# Fitting a minibinder to the helical face of a bacterial glycosyl transferase

The surface this binder covers lies near the C-terminus of a bacterial family 2 glycosyl transferase. It is mostly helical, with exposed leucine, valine, alanine and phenylalanine side chains bordered by arginines. Every structure and binding effect described here is predicted by computation, not measured.

Target sequence: MSAGIRLSIALVTRNRPANLRRCLASLRAQEAQPFEIIVSDDSDDPSAAVAIAKEFGANHVVGPRRGLYANRNVAALACHGSHIRTMDDDHTLPQGHLRACLEAVERQPNALWTCGEQSFIDEKPNTFTAQAAQLHPSGVASAIADPDDNWAIADGATIYPREVFDRGFRYVEEFGYGSSYLEFGALLYARGWPSRCVPGAFVEHHDEAAAQNRRAPLSCLYASLCYNLYFRPNLLRTVRYAARHAAHFGGLPRLLRLARERWQP

Starting binder: MTKEERRALYLKDLEELDELLAFVDNSTPEEVKAYFVDIVNDGDDADDDAEAQGQVVRNMSPEMVKFVGHFLLTNFYKTDKLSL

A model of the two together, with the target as the first chain:
């Protein structure tokens, strides 16, 4: 019997109570149950999320209202389990999902574990199915080459050893939505936490606002600098990809300092 | 990476940076722009954001490309990665 694995769900939500209810209902329908569910709530009015969290036996906390990645950090820090699973309120879990996650974590409890995504439109699975993506030198996402050894992060479906957060590692919060989660995966890989894909595990993503989230202008340049200066060092490649972002070079000195401070051993 | 490998990479990077900065300083703005347009076009085609980003350099004047290229390169001398 594995006595060491206690999976905390770090769920983020903002102004979407119907999604939150559906997500939590799918969690409570799982045969394997998490150690705890934290709902970190960026909603303008928390009353609905408080009531829904109570309905499903989850613990509500007030989020920072500083964007998605600040909310993920608050959610993770509120968790008390041995492992922390990020989760988005527009996801549902198919049957057997949490069991598959727990079995994967037991096999290698010091790794990151990622789930894929299956998008639904009008209850039909098959609009899009994807594995987690990893940071590319351009600062955007690329496909995983080896599912058993990669630096991918699934932005709402990744399991972390608690030690990641205990040692002070955090998503970068400064850029809002963008490439900061991809950089986090590369950083953690470099610090000794390789990522692996949970075999056959996908979250069901219910696309209701497929509106393009606008990437923060500097997030791709920042992630590219991290990749090309620190993760896989190559100066000429750094120049190549950084030059694509010439319109944003007013921010360049700050990004270089941030990358240096974060990526120093 | 071992300490010796890091030092070798730093020395190689400094040499390459010096050569590239000398190219930017000693070339016409048109030559500098041609170089930067060429290297940004050597991106992969992973998504539309990367392609749109590459077009920024193409739309700058040669003088602006030379200025921002110089700015980019001189900022790399300020990183601890390149400091010995």
């Amino acid at each position: 019997m594995s006595a060491g694995i206690r999976l905390s769900i770090a769920l983020v939500t903002r102004n979407r109570p119907a999604n939150l209810r559906r997500c939590l209902a799918s969690l409570r329908a799982q045969e394997a149950q998490p150690f705890e569910i934290i709902v970190s709530d960026d909603s303008d009015d928390p009353s609905a999320a408080v009531a829904i969290a109570k309905e499903f036996g989850a613990n509500h906390v007030v989020g920072p209202r500083r964007g998605l990645y600040a909310n993920r950090n608050v959610a993770a820090l509120a968790c008390h389990g041995s492992h922390i699973r990020t989760m988005d309120d527009d996801h549902t879990l198919p049957q057997g999902h949490l069991r598959a996650c727990l079995e994967a974590v037991e096999r290698q409890p010091n790794a990151l574990w990622t789930c894929g995504e299956q998008s639904f439109i009008d209850e039909k699975p098959n609009t899009f199915t994807a594995q987690a993506a990893q940071l590319h030198p351009s600062g955007v996402a690329s496909a995983i080459a080896d599912p058993d050894d990669n630096w991918a992060i699934a932005d709402g479906a990744t399991i972390y050893p608690r030690e990641v957060f205990d040692r002070g590692f955090r998503y970068v919060e400064e850029f809002g939505y963008g490439s900061s989660y991809l950089e986090f995966g590369a950083l953690l890989y470099a610090r000794g936490w390789p990522s692996r894909c949970v075999p056959g595990a996908f979250v069901e993503h219910h696309d209701e606002a497929a509106a393009q989230n606008r990437r923060a202008p500097l997030s791709c340049l920042y992630a590219s600098l991290c990749y090309n200066l620190y993760f896989r060092p190559n100066l000429l490649r750094t120049v190549r990809y950084a030059a694509r972002h010439a319109a944003h070079f007013g921010g360049l000195p700050r990004l270089l300092r941030l990358a240096r401070e974060r990526w120093q051993p | 990476m071992t300490k010796e490998e890091r030092r070798a990479l730093y020395l190689k990077d400094l040499e390459e940076l010096d050569e590239l900065l000398a190219f930017v300083d000693n070339s016409t703005p048109e030559e500098v722009k041609a170089y930067f347009v060429d290297i940004v076009n050597d991106g992969d085609d992973a998504d539309d954001d990367a392609e749109a980003q590459g077009q920024v350099v193409r739309n700058m004047s040669p003088e602006m490309v030379k200025f921002v290229g110089h700015f980019l390169l001189t900022n790399f001398y300020k990183t601890d990665k390149l400091s010995l």

The binder has four helices and 84 residues, so any residue numbered above 84 belongs to the target. Each candidate is built from the current lead and compared with it, beginning with the starting design.

## Helices 1 and 2, the acidic loop and the flank of helix 4

Leu17Val/Leu20Ile changes two helix 1 leucines that rest on target Leu235 and Val239, respectively. The candidate ranks far lower, and no reliable bound structure is predicted. Both new side chains branch at the beta carbon, which may suit this helix and its packing less well than leucine does.

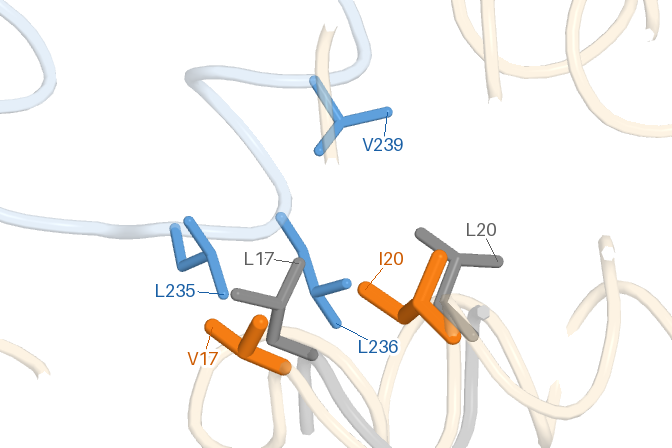
Leu17Val/Leu20Ile is overlaid on the lead's pose, with old side chains in gray, new ones in orange, and target Leu235, Leu236 and Val239 in blue. Only one of the repeated predictions is pictured each time, with dashes for its possible hydrogen bonds; the discussion ignores those that don't recur across predictions.

In helix 4, Phe71Tyr/Asn75Tyr replaces a ring touching target Phe249, Leu252 and Pro253 and an amide touching Leu252 and Leu256. Predicted binding is greatly reduced. The binder's placement is uncertain, but two tyrosines a turn apart could crowd this surface.

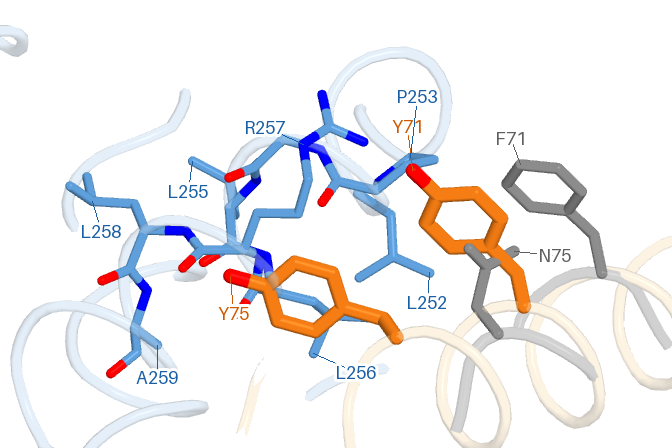
Phe71Tyr/Asn75Tyr is overlaid on the lead's pose beside target Leu252 through Ala259.

Val40Glu/Asn75Lys alters the same asparagine along with Val40 of helix 2, which lies against target Ala243 and Arg244 and makes a backbone hydrogen bond to the latter. Predicted affinity is much lower, with no dependable complex to inspect. Despite the nearby arginine, partly burying a glutamate may be costly, and the lysine could contribute too.

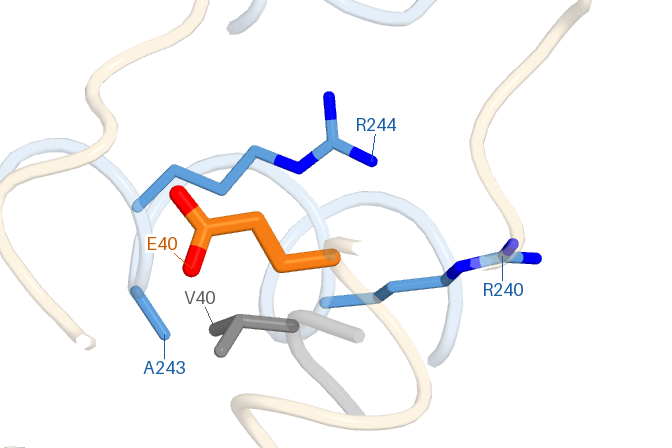
Val40Glu is shown with target Arg240, Ala243 and Arg244.

Glu16Asp/Asp47Thr shortens a helix 1 residue touching target Leu236 and neutralizes a loop residue touching Val140. This pair ranks far below the current lead and has no convincing docked position. Aspartate's weaker helix preference is one possible cause, and lost negative charge beside an arginine-rich surface is another.

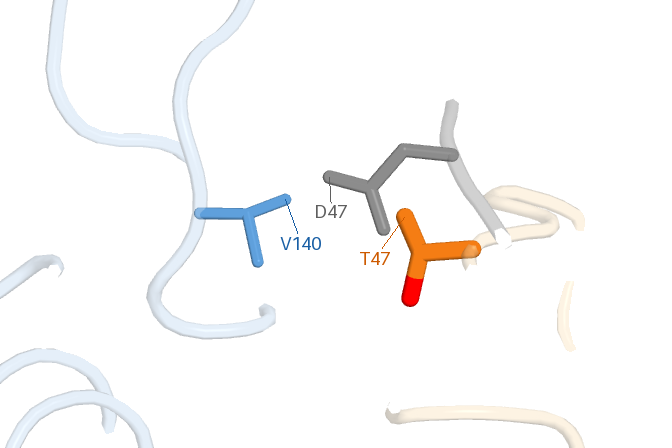
Asp47Thr appears beside target Val140.

Phe36Tyr/Asp47Glu adds a hydroxyl to the ring resting on target Ala243 and lengthens the acid beside Val140. Predicted affinity falls steeply. Without a trustworthy structure, contacts cannot explain why two conservative replacements cost so much.

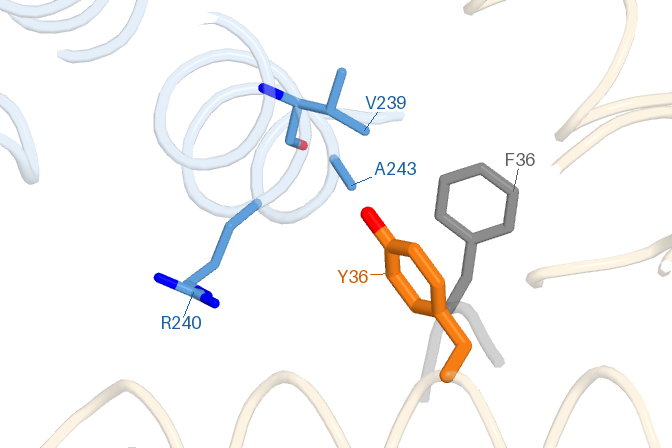
Phe36Tyr is overlaid on the lead's pose near target Val239, Arg240 and Ala243.

Leu9Tyr/Val40Tyr puts aromatic rings where leucine meets target Pro233 and valine meets Ala243 and Arg244. The result ranks far lower, leaving the starting design as the current lead. The binding mode is unresolved, though position 40 may have little room for either a ring or a long polar group.

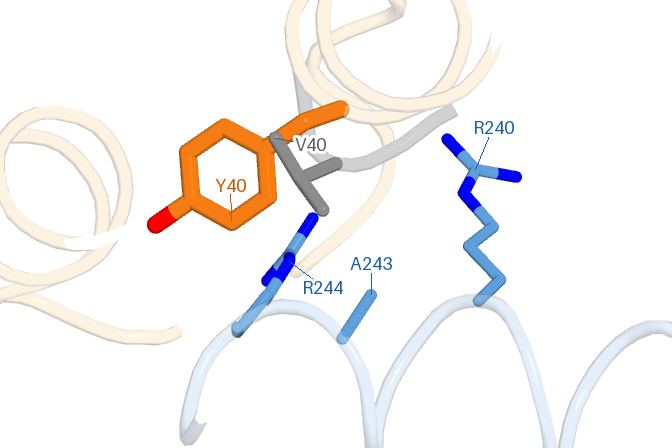
Val40Tyr is shown with target Arg240, Ala243 and Arg244.

## The center of helix 4 and the Leu235 patch

Leu72Ile/Phe76Val changes the middle of the interface. Leu72 touches target Val239, Ala242, Phe249 and Leu252, while Phe76 touches Leu235, Thr238, Val239 and Leu256. Predicted binding is greatly improved, and this becomes the current lead.

Ile72 trades Phe249 for Ala243, and Val76 keeps only Thr238 and Val239. Elsewhere, binder Asp13 gains a hydrogen bond to the Leu235 backbone, Leu14 reaches Leu235 and Phe36 reaches Val239, while Leu9 and Leu20 lose their packing. Less bulk may let the helices settle more comfortably against the target, although neither replacement is tested alone.

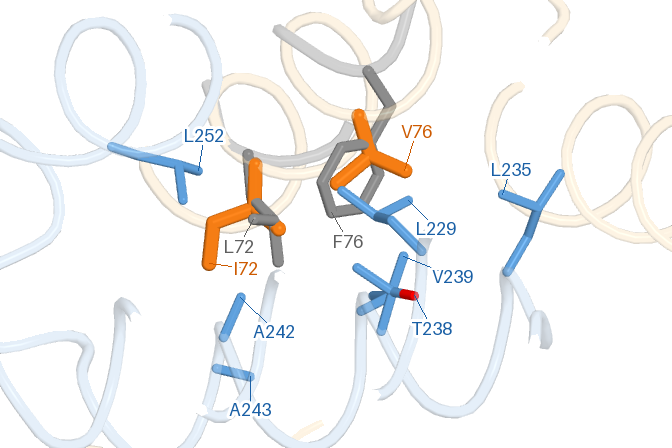
Leu72Ile/Phe76Val is shown among target residues including Thr238, Val239, Ala242, Ala243 and Leu252.

Asp13Leu/Leu82Asn replaces the aspartate bonded to the target's Leu235 backbone and a leucine resting on Tyr230. It ranks lower. Leu13 still touches Leu235, and Asn82 makes a backbone hydrogen bond to Arg260, but Leu14 loses Leu235 and Asn75 loses Leu252. A leucine side chain cannot accept the hydrogen bond that Asp13 makes, which plausibly contributes.

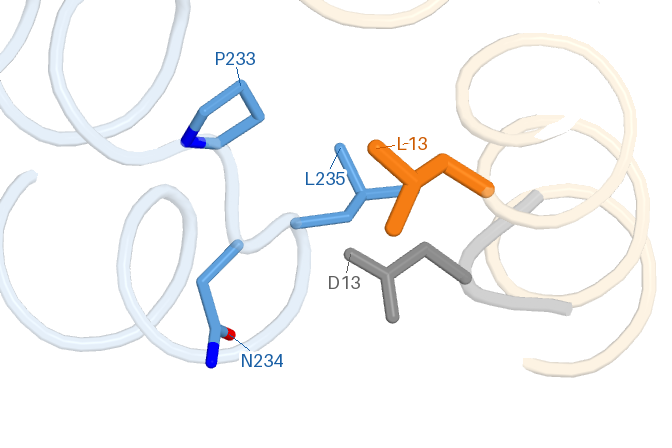
Asp13Leu appears beside target Pro233, Asn234 and Leu235.

## The Arg244 region and the surrounding helices

Asp42Gly/Gly54Lys changes a loop residue with a backbone hydrogen bond to target Arg240 and a helix 3 glycine with no consistent target contact. Predicted affinity is higher, so both replacements are carried forward.

Gly42 makes a backbone hydrogen bond to Arg244, Lys54 brings a like charge near that arginine, and Val76 loses Val239. The contacts do not clearly explain the gain. Glycine may ease the loop's turn, or lysine may stabilize helix 3 enough to outweigh the repulsion.

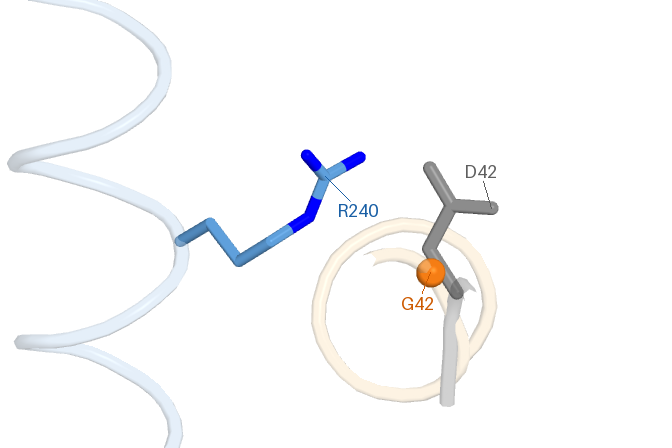
Asp42Gly is shown with target Arg240.

Leu20Ala/Ser83Thr involves residues that only graze the target, at Leu236 and Arg260, respectively. Predicted binding is reduced. Ala20 brushes Leu235, and Thr83 has no lasting contact. Some packing appears elsewhere, but Phe36 and Val40 both lose Ala243, suggesting that peripheral residues help position helix 2.

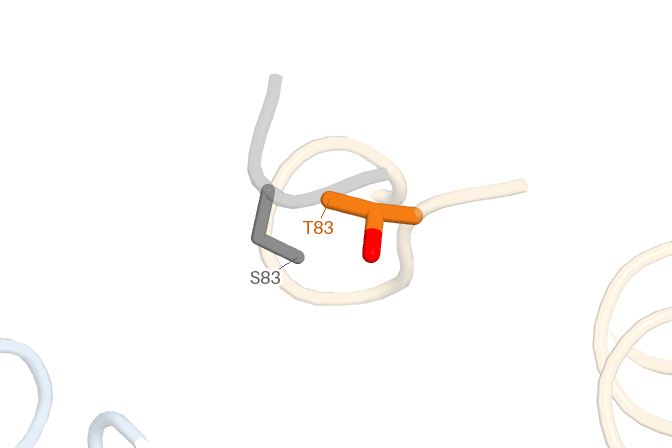
Ser83Thr is shown with the old binder overlaid on the new pose and no target residue near enough to draw.

Asp13Ser/Ala50Asp shortens the side chain bonded to the target's Leu235 backbone and places an acid where alanine skims Arg244. The candidate ranks below the current lead. Ser13 touches Leu235 without the hydrogen bond, and binder Asp44 loses its bonds to His136 and Arg244. Serine may be too short, or the added acid may disturb an already acidic loop.

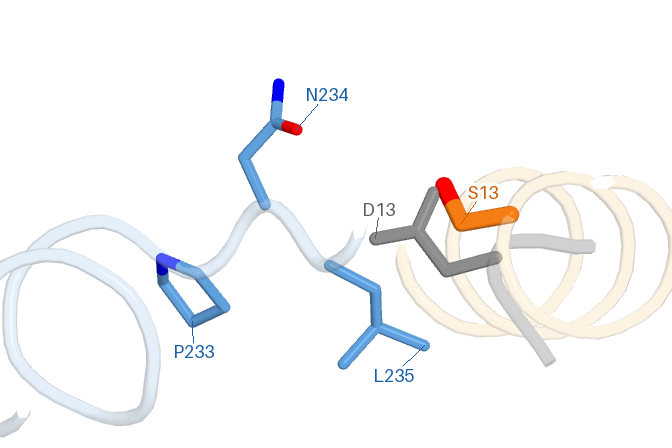
Asp13Ser appears beside target Pro233, Asn234 and Leu235.

Ile39Ser/Phe67Trp shrinks a residue that has both packing and a backbone hydrogen bond with target Arg240, and enlarges a ring lying on Phe249. Predicted affinity is far lower, and the binder cannot be placed reliably. Serine probably gives up nonpolar contact with the arginine's stem, while tryptophan may not fit.

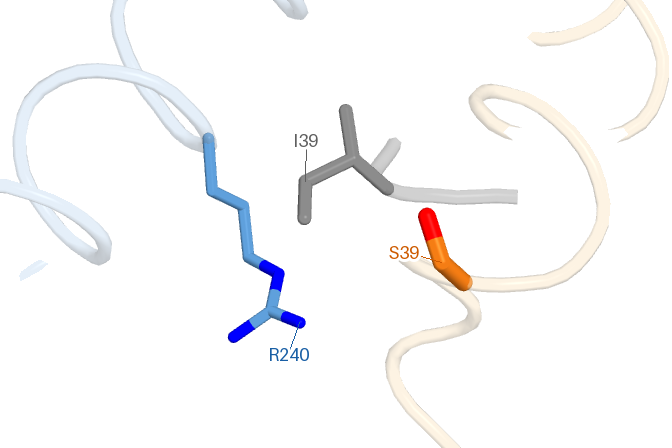
Ile39Ser is overlaid on the lead's pose beside target Arg240.

Phe36Ile/Gly43Gln removes the ring on target Ala243 and adds a side chain where the loop passes lightly over Arg240, Tyr241 and Arg244. It ranks much lower and yields no well-defined complex. Position 36 may need phenylalanine's particular shape, or the loop may depend on glycine's flexibility.

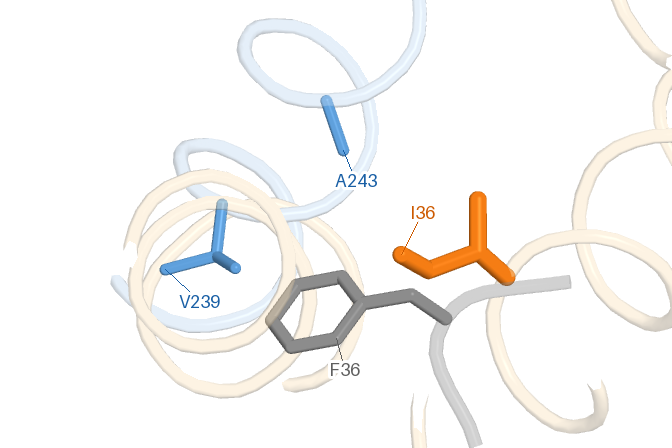
Phe36Ile is overlaid on the lead's pose near target Val239 and Ala243.

In Asp47Pro/Phe71Lys, the outgoing aspartate touches target Val140 and forms a salt bridge with Arg215, while the phenylalanine covers Phe249 and Pro253. Predicted binding is reduced, and the current lead stays. Pro47 touches Ser142 instead, and Lys71 keeps only Phe249. The missing salt bridge is a plausible cost that new contacts from binder Tyr10, Gln53 and Lys54 apparently do not repay.

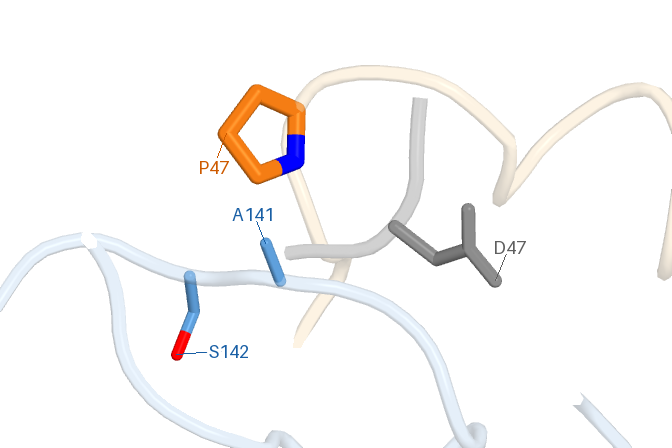
Asp47Pro is shown near target Ala141 and Ser142, with the old binder overlaid on the new pose.

## Along the face of helix 4

Val76Ile/Asp80Ile extends the valine on target Thr238 and replaces an acid that only just reaches Leu229. The candidate ranks higher and becomes the current lead.

Ile76 touches both Thr238 and Val239, and Ile80 packs against Leu229. Binder Ile39 also reaches Val239, while Tyr10 and Ser83 gain hydrogen bonds to the Leu229 backbone and to Tyr230, respectively. Isoleucine probably fills position 76 without phenylalanine's bulk, and at 80 it is a more natural neighbor for leucine than a carboxylate is.

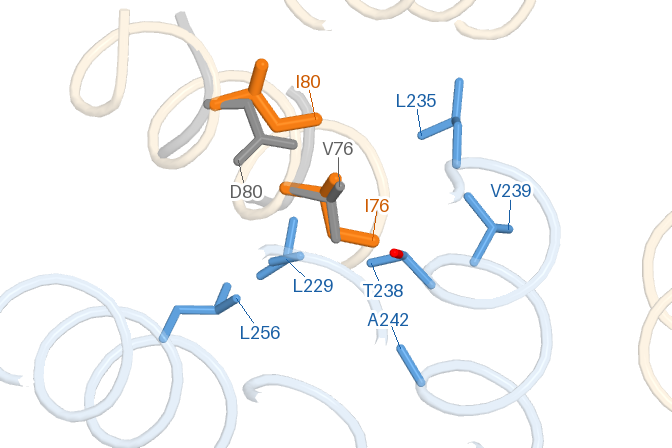
Val76Ile/Asp80Ile is shown among target residues including Leu229, Thr238 and Val239.

Phe71Gln/Asn75Asp replaces the ring on target Phe249 and Pro253 and puts a charge on the residue beside it that also touches Pro253. Predicted binding is essentially unchanged, and the pair is not carried forward. Gln71 keeps Phe249 and Asp75 keeps Pro253, though binder Met60 loses Ala246. This edge seems to accept polar groups of modest size, which hints that the loss with Asp47Pro/Phe71Lys involves more than removing the ring.

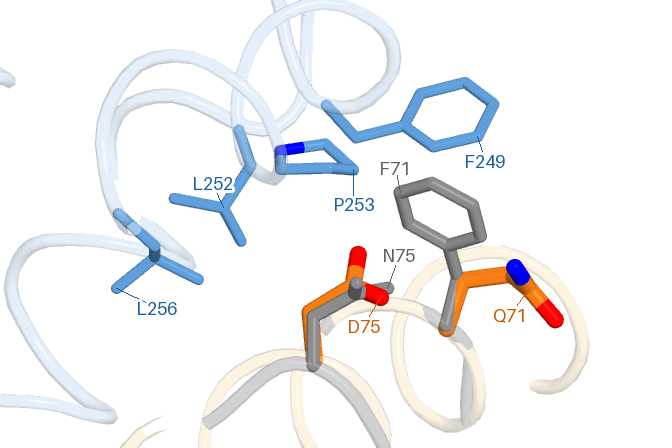
Phe71Gln/Asn75Asp is shown with target Phe249, Leu252, Pro253 and Leu256.

## The interface as a whole

The best design carries Asp42Gly/Gly54Lys/Leu72Ile/Phe76Ile/Asp80Ile relative to the start. It ranks far higher than that design, and its interface is predicted with confidence.

Final sequence: MTKEERRALYLKDLEELDELLAFVDNSTPEEVKAYFVDIVNGGDDADDDAEAQKQVVRNMSPEMVKFVGHFILTNIYKTIKLSL

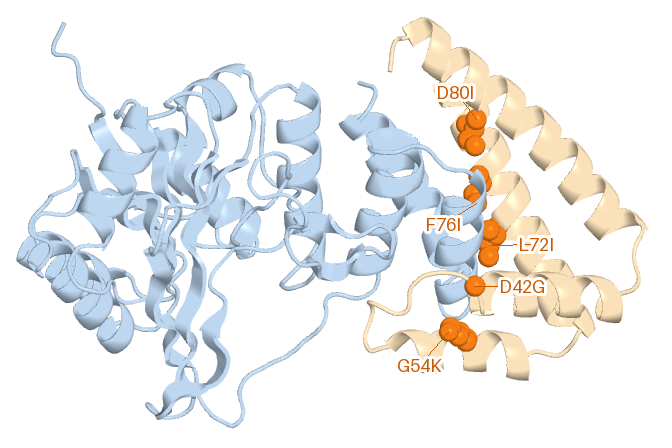
The whole complex shows the target in pale blue and the binder in pale orange, with side chains that differ from the start as orange spheres.

The predictions favor medium-sized aliphatic side chains along binder helix 4: Ile72 on target Ala242, Ala243 and Leu252, Leu73 and Ile76 around Val239, and Ile80 on Leu229. They also favor keeping nonpolar Phe36, Ile39 and Val40 against the stretch from Val239 to Arg244, and Leu17 against Leu235.

Around that core, the preferred binder has a glycine-containing acidic loop that hydrogen bonds to target His136, Arg240 and Arg244, with Asp45 and nearby Asp49 forming salt bridges to Arg244 and Arg215, respectively. Aspartate is also favored at 13 and 47, although in the final model these residues show only packing contacts. Positions 71 and 75 tolerate some polar replacements.

The predictions disfavor tyrosines at both 71 and 75, a charged or aromatic residue at 40, and even conservative changes to the nonpolar faces of helices 1 and 2. Because every candidate changes two residues, each of these preferences is firmer for the pair than for either position alone.